Designing an antibody against a DinB-like domain-containing protein

This site on a DinB-like domain-containing protein posed a mixed chemical problem. Hydrophobic side chains lay among charged residues and loops with exposed backbone, so a binder had to cover greasy surface while satisfying the polar groups beside it. All structures and outcomes here were computed predictions, not measurements.

Target sequence: MELLIKELKKLLIGGGAHVGLKDAAADIPFAMLGERPHGLPYSIWQLVEHIRIAQWDMLEFSKDGNHKSPKWPDEYWPEENAPADKNSWDKTLKQIDDDLNEFIELIQKRDLYEPIPHGSGQNILREAFQIADHAAYHIAEIVVIRRLLGIWK

Starting antibody Fv: VH: QVQLQQSGPRLVRPSQTLSLTCAISGDSISKSYVAWSWIRQSPSRGLEWLGRTYSRSPGSNEYAVSVKSRITVNPDTSRNQFTLQLNSVTPEDTALYYCARVHVTESASYLDYWGQGTLVTVSS VL: QSALTQPASVSGSPGQSITISCTGTSSDIGGNDYVTWYQQHPDKAPKVLLYYVSNRASGVSSRFSGSKSGNTASLTISGLQAEDQADYHCSSALPGGRFVFGGGTKLTVL

A model of the two together, with the target as the first chain:
């Protein structure tokens, strides 16, 4: 159990074999957060906010039987290509980090195998894998966009 | 040293198209962390941003709402230059036109190099 | 759109300090830190003084300082000198690489 939690924490934080969200979203020019180069379907903003919404949804589902999930798929994505302002961008990044830390605390206190009482058979282990897998998928898209725009390191 | 050299006509008749060219030396139009803009200045409106192009994201140009239906900014990577086309001009388009480079980083978004300016008069 | 409000003119004597305001909304000044101040002498293109509210561009005197409170950005020039007589423009960078400018302020040094 201790080793499993240790490995889940590494996977959730990222930055092992590939960059995590913190590094993938660092030092991006605000003016370029809304760019969709070469007809790609999503901007950096849309991908990051999508990661936030999905992670937040899975965290709250794990905590609260009264949590109402957004409607799939449209409510898991922002409508605009870019954040409304710099403060909105900063807030999204902070909220991702705060929610991830809360989830990491939760996995240390909960039985990972026990079904979540208000779920349909889901347990915390499944939620942890889905948070990490979903984030890694979209982080790769963010890095590709940054490379195409010439703003990846 | 980065220099922006403007060219184009200084007198345009109403309803015609205003076309200006900005040639870049000492830098590449495709350089990372830059964008390329047109700005105009008049006594009545002051400085007015018109639009910009980002050559690494063609087709995603941004334009000011006031001119969006009439403006095109085109990069030309082979000639290291970019152009302004403003259709259906009126005397209200009379202004001093500038091209400029936009320095774009996490902590900066501002016009760091400007062309010499082209005073364009729209008159019959 | 010209969304930022500056006073049309300000004046001061050599050695004094003056402040030029730039007022917008929560969507341009209040919510963003990409506030830039440009100095423009007659018949010349604007030249950047400050960016990101308070960062001085290379070679700009420490007599120039910037701040922001709420929806108002401010440029302060201390120890006013004759060569400071110029037009001063504020701008804010918005999403998508858009810009808005203030109407400009003519500084006269008496």
């Amino acid at each position: 159990m201790e080793l499993l939690i240790k490995e889940l924490k590494k996977l959730l934080i990222g930055g092992g074999a590939h960059v995590g969200l913190k590094d993938a979203a660092a030092d991006i020019p605000f003016a370029m957060l809304g760019e969709r180069p070469h007809g790609l379907p999503y901007s950096i903003w849309q991908l990051v906010e999508h990661i936030r919404i999905a992670q937040w949804d899975m965290l709250e589902f794990s905590k609260d039987g009264n949590h109402k999930s957004p409607k799939w798929p449209d409510e898991y994505w922002p409508e605009e290509n870019a954040p409304a302002d710099k403060n909105s961008w900063d807030k999204t990044l902070k909220q991702i980090d705060d929610d991830l830390n809360e989830f990491i605390e939760l996995i240390q206190k909960r039985d990972l195998y026990e079904p979540i009482p208000h779920g349909s058979g889901q347990n915390i282990l499944r939620e942890a894998f889905q948070i990490a897998d979903h984030a890694a998928y979209h982080i790769a898209e963010i890095v590709v966009i940054r490379r195409l725009l010439g703003i990846w390191k | 040293q980065v220099q922006l050299q403007q060219s184009g006509p200084r007198l345009v008749r109403p309803s015609q198209t205003l076309s200006l060219t900005c040639a870049i030396s000492g830098d590449s139009i495709s350089k990372s962390y830059v964008a390329w803009s047109w700005i105009r200045q008049s006594p009545s409106r002051g400085l007015e941003w018109l639009g910009r192009t980002y050559s690494r994201s063609p087709g995603s140009n941004e334009y000011a709402v006031s001119v969006k239906s009439r403006i095109t900014v085109n990069p030309d990577t082979s000639r290291n230059q970019f152009t302004l086309q403003l259709n259906s001009v009126t005397p209200e388009d009379t202004a001093l036109y500038y091209c400029a480079r936009v320095h774009v980083t996490e902590s900066a978004s501002y016009l760091d190099y400007w062309g010499q300016g082209t005073l364009v008069t729209v008159s019959s | 759109q010209s969304a930022l409000t500056q006073p049309a003119s300000v004046s001061g004597s050599p050695g004094q300090s003056i402040t030029i305001s730039c007022t917008g909304t929560s969507s341009d000044i209040g919510g963003n830190d990409y506030v830039t101040w440009y100095q423009q002498h007659p018949d010349k293109a604007p030249k950047v003084l400050l960016y990101y509210v308070s960062n001085r561009a290379s070679g700009v005197s420490s007599r120039f300082s910037g701040s922001k409170s709420g929806n108002t950005a401010s440029l302060t020039i201390s120890g006013l000198q004759a060569e400071d007589q110029a037009d001063y423009h504020c701008s804010s960078a918005l999403p998508g690489g858009r810009f808005v400018f203030g109407g400009g302020t003519k500084l006269t040094v008496l």

H: and L: mark the antibody's heavy and light chains, and residues without a prefix belong to the target. Numbering is sequential along each chain and follows no antibody scheme.

Design 1. H:Tyr54Arg/L:Ser26Gln changed a CDR-H2 tyrosine that lay against Met32 and Leu149 and hydrogen-bonded to the Leu149 backbone, along with a serine that grazed Asp85. Predicted recognition of the target was far poorer than at the start. The variant could not be placed reliably, leaving its contacts unknown. A charged side chain probably suited that hydrophobic patch badly, although neither mutation was tested alone.

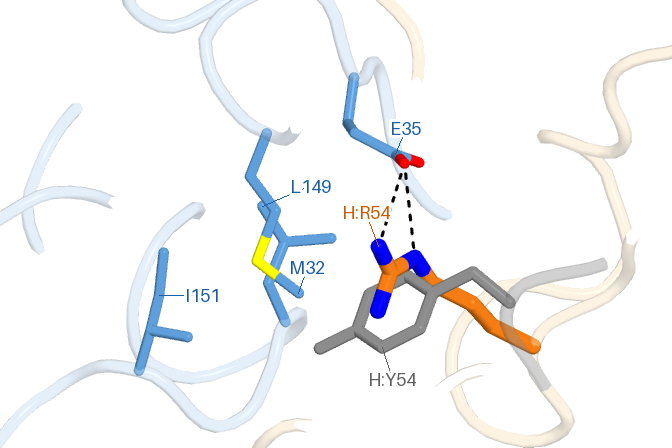
H:Tyr54Arg is shown with the old side chain in gray, the new one in orange, and target residues Met32, Glu35, Leu149 and Ile151 in blue. Each close-up shows one of several predicted models, with close polar atoms joined by dashes; the text follows the consensus of the predictions, so the two can differ.

Design 2. H:Tyr33Thr removed a CDR-H1 ring that rested on Pro29 and Ile151 and hydrogen-bonded to the Ile151 backbone. The variant's modelled binding fell far short of the starting design's. No dependable binding geometry emerged. Threonine kept a hydroxyl, but was presumably too short to cover the same surface or reach that backbone.

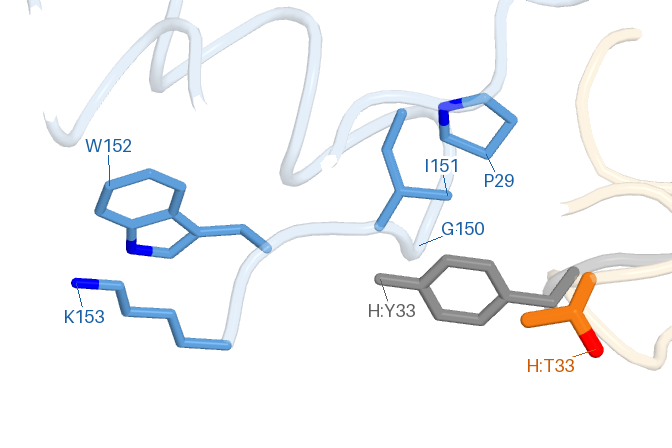
H:Tyr33Thr is shown with Pro29, Gly150, Ile151 and Trp152.

Design 3. H:Tyr33Phe/L:Gly30Arg took the hydroxyl from the tyrosine beside Pro29 and Ile151, and replaced a CDR-L1 glycine that brushed Asn87. With this pair included, the binder was expected to do far worse than the starting design. Its placement was uncertain. Either a missing hydrogen bond or a bulky arginine in place of flexible glycine could have been responsible.

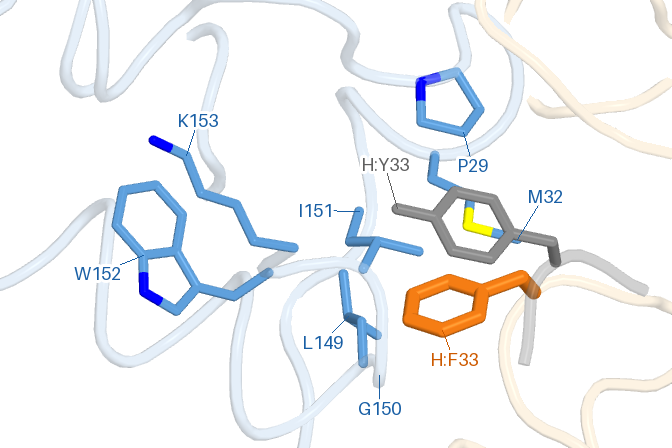
H:Tyr33Phe is overlaid on the earlier design's pose, near Pro29, Met32 and Ile151.

Design 4. H:Arg56Ile/H:Thr105Leu/L:Tyr34Asp replaced an arginine lying along Leu149 and Gly150, a threonine skimming Pro29 and Phe30, and a tyrosine set against Phe30 and Lys86. Following these mutations, the antibody was predicted to bind much more weakly. There was no trustworthy complex to inspect. A carboxylate beside the Phe30 ring was one plausible cost among the simultaneous changes.

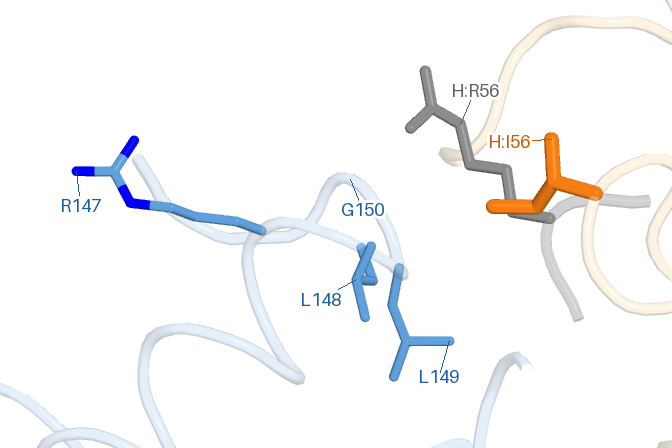
H:Arg56Ile is overlaid on the earlier design's pose, beside Leu148, Leu149 and Gly150.

Design 5. H:Arg52Asn replaced the CDR-H2 arginine that formed a salt bridge with Glu35. Relative to the starting design, still the best so far, it was predicted to bind far worse. The binding mode was unresolved. Asparagine, shorter and neutral, could not supply the same charge pairing, which suggested that the salt bridge was an anchor.

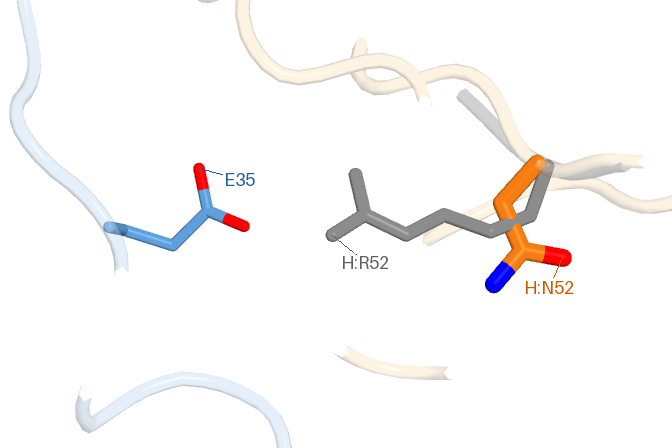
H:Arg52Asn is overlaid on the earlier design's pose, with Glu35.

Design 6. H:Ser57Asn/H:Thr105Ser changed a CDR-H2 serine hydrogen-bonded to Glu35 and the CDR-H3 threonine at the edge of Pro29 and Phe30. The model suggested higher affinity than before, and this became the best design so far. H:Asn57 kept the Glu35 bond and reached Pro37, while H:Ser105 stayed peripheral. Elsewhere, L:Asn32 met Lys86 and L:Pro95 met Ala84, but H:Ser60 lost its bond to Glu35. The gain could have come from either mutation or from these wider adjustments.

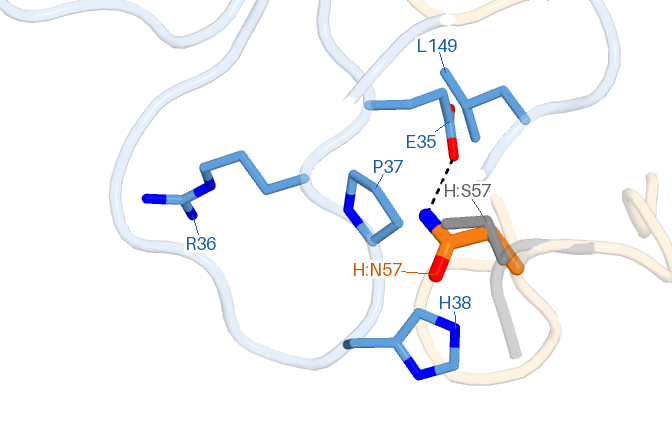
H:Ser57Asn is shown with Glu35, Pro37 and Leu149.

Design 7. H:Tyr33Phe/H:Tyr54Asn altered the tyrosines that now lay against Pro29 and Ile151, and against Met32, respectively. Predicted recognition was poorer than in design 6. H:Phe33 preserved the hydrophobic contacts but lost the Ile151 backbone bond, and H:Asn54 only skimmed Met32, Glu35 and Leu149. CDR-L1 also lost contacts with Lys86 and Asn87. Both the missing hydroxyl and the missing ring may have contributed.

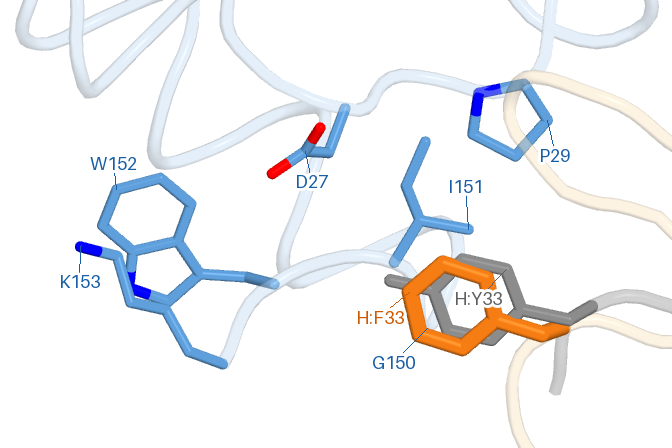
H:Tyr33Phe is shown with Pro29, Gly150 and Ile151.

Design 8. L:Tyr34Ala/L:Leu94Phe/L:Pro95Val reworked the surface around Phe30. The tyrosine had contacted Phe30 and Lys86, the proline Phe30 and Ala84, and the leucine had just reached Phe30. Computed binding fell far below that of the best design so far. No reliable arrangement was found, perhaps because the mutations together spoiled the fit around the target's ring.

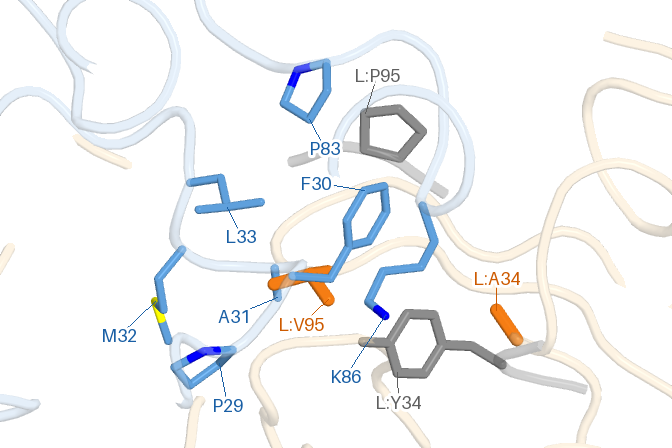
L:Pro95Val and L:Tyr34Ala are overlaid on the earlier design's pose, near Phe30, Pro83 and Lys86.

Design 9. H:Ser109Glu put an acid at a CDR-H3 position in faint contact with Ala31. With it, the binder was expected to trail design 6 by a wide margin. The glutamate still only grazed Ala31. H:Ser60 regained its Glu35 bond and H:Glu106 paired with Lys86, but L:Gly31 lost its backbone bonds to Lys86 and Asn87, and L:Asn32 left Lys86. The local contact did not explain the drop, which may have reflected a shift of the light chain.

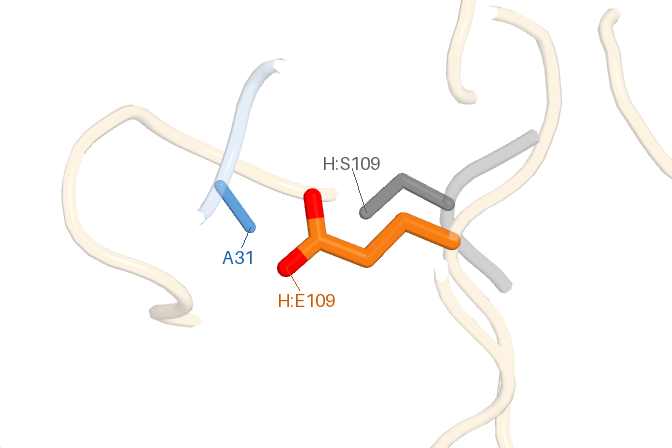
H:Ser109Glu is shown with Ala31.

Design 10. H:Tyr54Val exchanged the ring resting on Met32 for a small branched side chain. Following this mutation, predicted binding was much weaker, and the complex could not be modelled with confidence. Hydrophobicity alone seemed insufficient. Together with the arginine and asparagine variants, this pointed to a need for tyrosine's reach and broad, flat face.

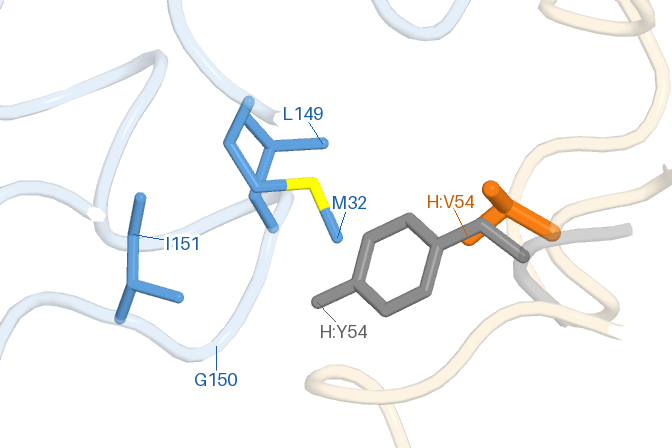
H:Tyr54Val is shown with Met32, Leu149, Gly150 and Ile151.

Design 11. H:Val104Ala trimmed a CDR-H3 side chain nestled against Pro29, Ala31 and Met32. The model left affinity about where it was, and the mutation was not kept. Alanine made only glancing contact with Pro29 and Ala31. H:Tyr33 traded its Pro29 contact and Ile151 bond for interactions with Glu35 and Leu149, while H:Ser32 lost its Gly150 bond. The new interactions may have offset the losses.

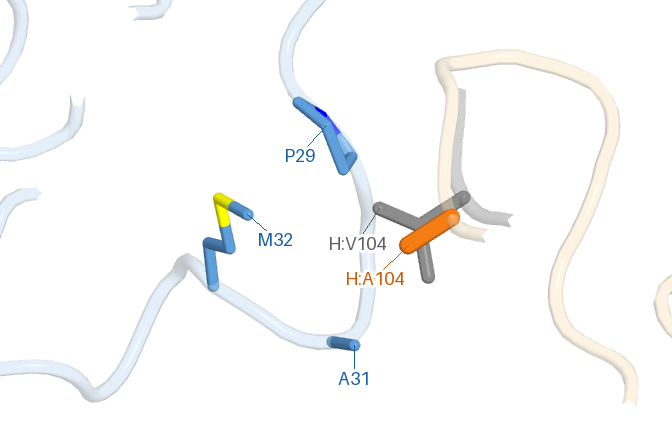
H:Val104Ala is shown with Pro29, Ala31 and Met32.

Design 12. H:Arg52Glu/H:Ser60Asp replaced the salt-bridge partner of Glu35 and a serine lying loosely beside the same residue. Relative to design 6, the variant was predicted to bind far worse. Its contacts could not be assigned, but removing a positive charge and adding acids near Glu35 probably turned attraction into repulsion.

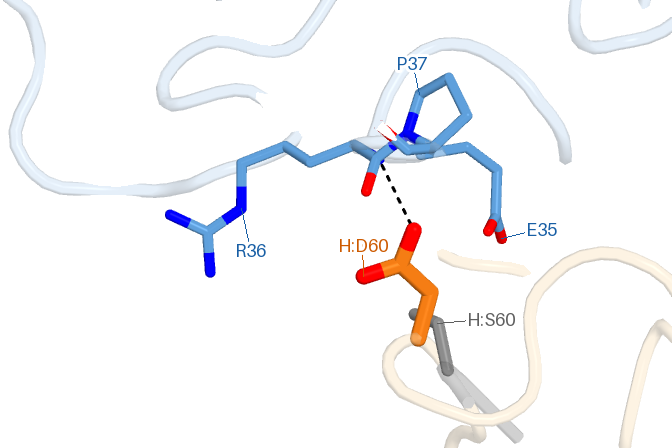
H:Ser60Asp is shown with Glu35, Arg36 and Pro37.

Design 13. H:Glu106Met/L:Tyr52Gly removed a glutamate pressed against the like-charged Asp27 and a CDR-L2 tyrosine that brushed Lys86. Modelled recognition was far poorer, with no credible placement on the target. The earlier contacts did not explain this, since easing a repulsion would ordinarily help. One of the original residues may have supported the shape of the binding loops.

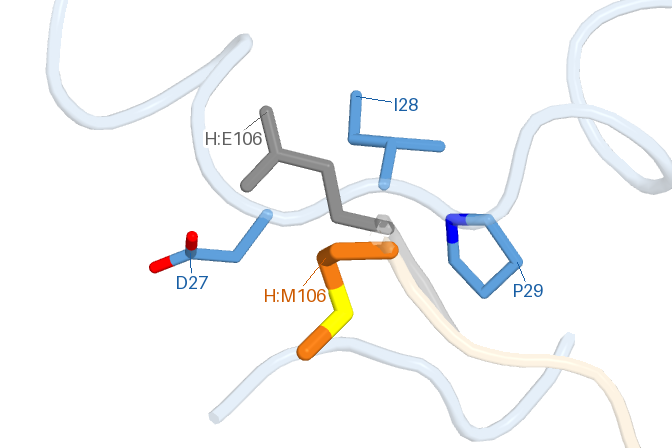
H:Glu106Met is shown with Asp27, Ile28 and Pro29.

Design 14. L:Gly96Tyr added a large side chain in CDR-L3, where glycine had scarcely reached Ala31. The variant's predicted binding surpassed that of design 6, making it the best design so far. The tyrosine lay against Gly34, Asn81 and Ala82 and hydrogen-bonded to the backbones of Asn81 and Ala82. It probably helped by covering unused loop surface while giving the exposed backbone a polar partner.

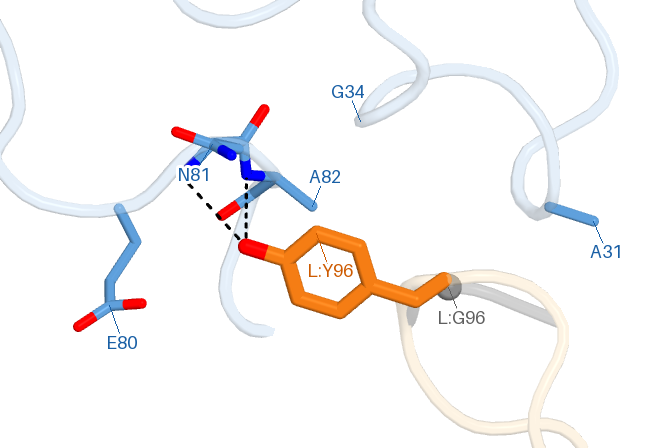
L:Gly96Tyr is shown with Ala31, Gly34, Asn81 and Ala82.

Design 15. H:Lys31Ser/H:Ser109Glu/L:Tyr34Ile changed a lysine without consistent target contact, the serine near Ala31, and the tyrosine against Phe30 and Lys86. With these included, the antibody was expected to outbind design 14, and all were carried forward. H:Ser31 remained off the interface and H:Glu109 at its fringe. L:Ile34 kept the Phe30 and Lys86 contacts, L:Ala93 joined in against Phe30, and L:Gly31 lost its Lys86 backbone bond. A closer fit around Phe30 was plausible, though no single mutation could be credited. H:Ser109Glu, so costly in design 9, was tolerated in this setting.

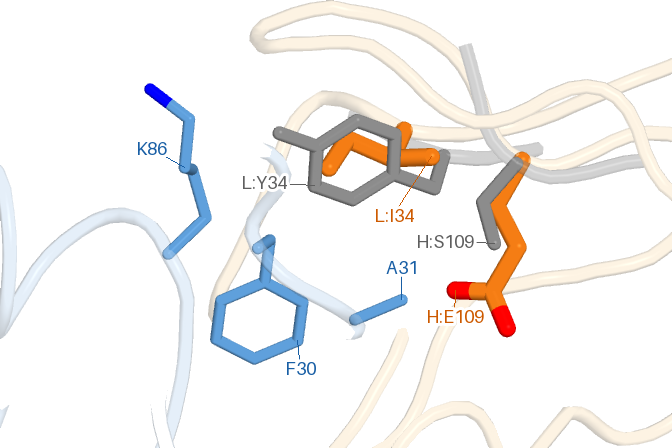
L:Tyr34Ile and H:Ser109Glu are shown with Phe30, Ala31 and Lys86.

Design 16. H:Ala35Leu/L:Asn55Lys altered CDR-H1 and CDR-L2 residues that had no persistent contact with the target. Following these mutations, predicted binding was stronger, and this became the best design so far. H:Leu35 just reached Ala31 and Met32, while L:Lys55 found no regular partner. H:Asn57 gained contact with Leu149, and L:Gly97 lost a backbone bond to Ala31. These small changes did not clearly account for the gain, which may have been indirect.

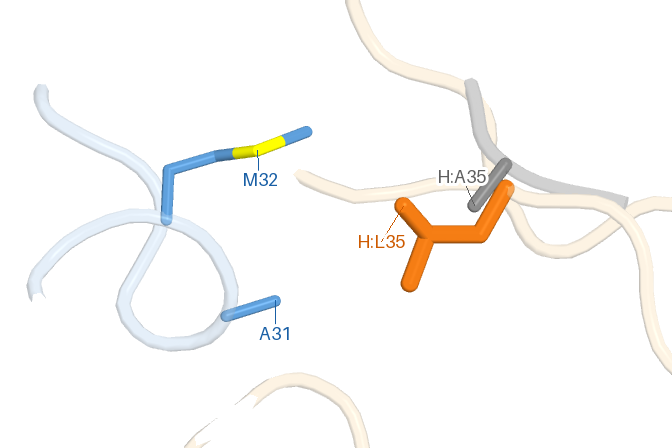
H:Ala35Leu is shown with Ala31 and Met32.

Design 17. H:Asn57Ser/L:Tyr96Gly restored two starting residues. The asparagine had contacted Glu35, Pro37 and Leu149, and the tyrosine Gly34, Asn81 and Ala82. The model put affinity at about the level of design 16, and the reversions were not kept. Serine retained only the Glu35 hydrogen bond, and glycine merely brushed Ala31. The lost contacts apparently mattered little in this background, although the reversions were not tested separately.

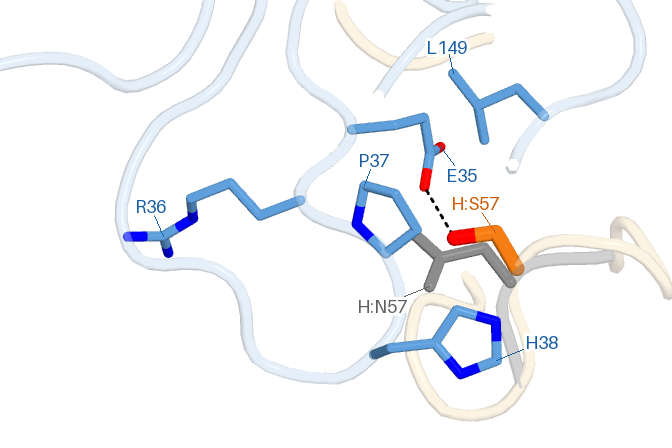
H:Asn57Ser is shown with Glu35, Pro37 and Leu149.

Design 16 was the best overall, with a confidently modelled interface and far better predicted binding than the start. It carried H:Lys31Ser/H:Ala35Leu/H:Ser57Asn/H:Thr105Ser/H:Ser109Glu and L:Tyr34Ile/L:Asn55Lys/L:Gly96Tyr.

Final sequence: VH: QVQLQQSGPRLVRPSQTLSLTCAISGDSISSSYVLWSWIRQSPSRGLEWLGRTYSRNPGSNEYAVSVKSRITVNPDTSRNQFTLQLNSVTPEDTALYYCARVHVSESAEYLDYWGQGTLVTVSS VL: QSALTQPASVSGSPGQSITISCTGTSSDIGGNDIVTWYQQHPDKAPKVLLYYVSKRASGVSSRFSGSKSGNTASLTISGLQAEDQADYHCSSALPYGRFVFGGGTKLTVL

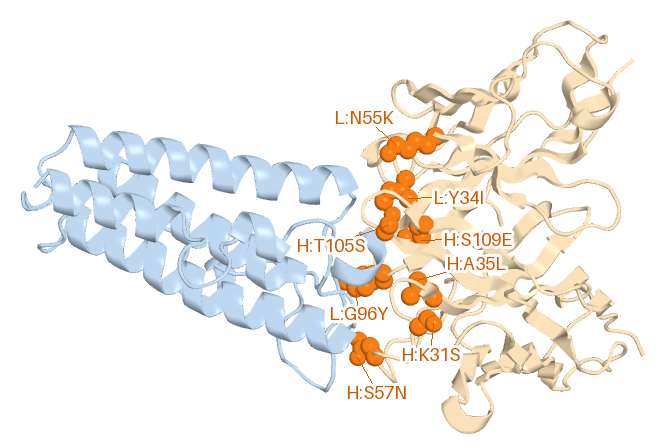
The final complex is shown with the target in pale blue, the binder in pale orange, and side chains that differ from the start as orange spheres.

The predictions favored a heavy-chain core of H:Tyr33 against Pro29 and Ile151, H:Tyr54 against Met32 and Leu149, and a positive H:Arg52 paired with Glu35. Each tyrosine combined a broad ring with a hydrogen bond to target backbone, and a single substitution at each of these positions caused a large predicted loss. Neutral polar residues, serine or asparagine at H:57 and serine at H:60, completed the setting for Glu35.

On the light chain, the predictions favored nonpolar cover for Phe30, supplied by isoleucine or tyrosine at L:34 together with L:Pro95. L:Tyr96 usefully extended the interface to Asn81 and Ala82 but did not appear essential, and H:104 accepted either valine or alanine. The changes to avoid were shrinking the core tyrosines and removing the positive charge opposite Glu35. Less certainly, because they came only in combinations, the predictions also disfavored acids near Glu35 and a very small or acidic residue at L:34.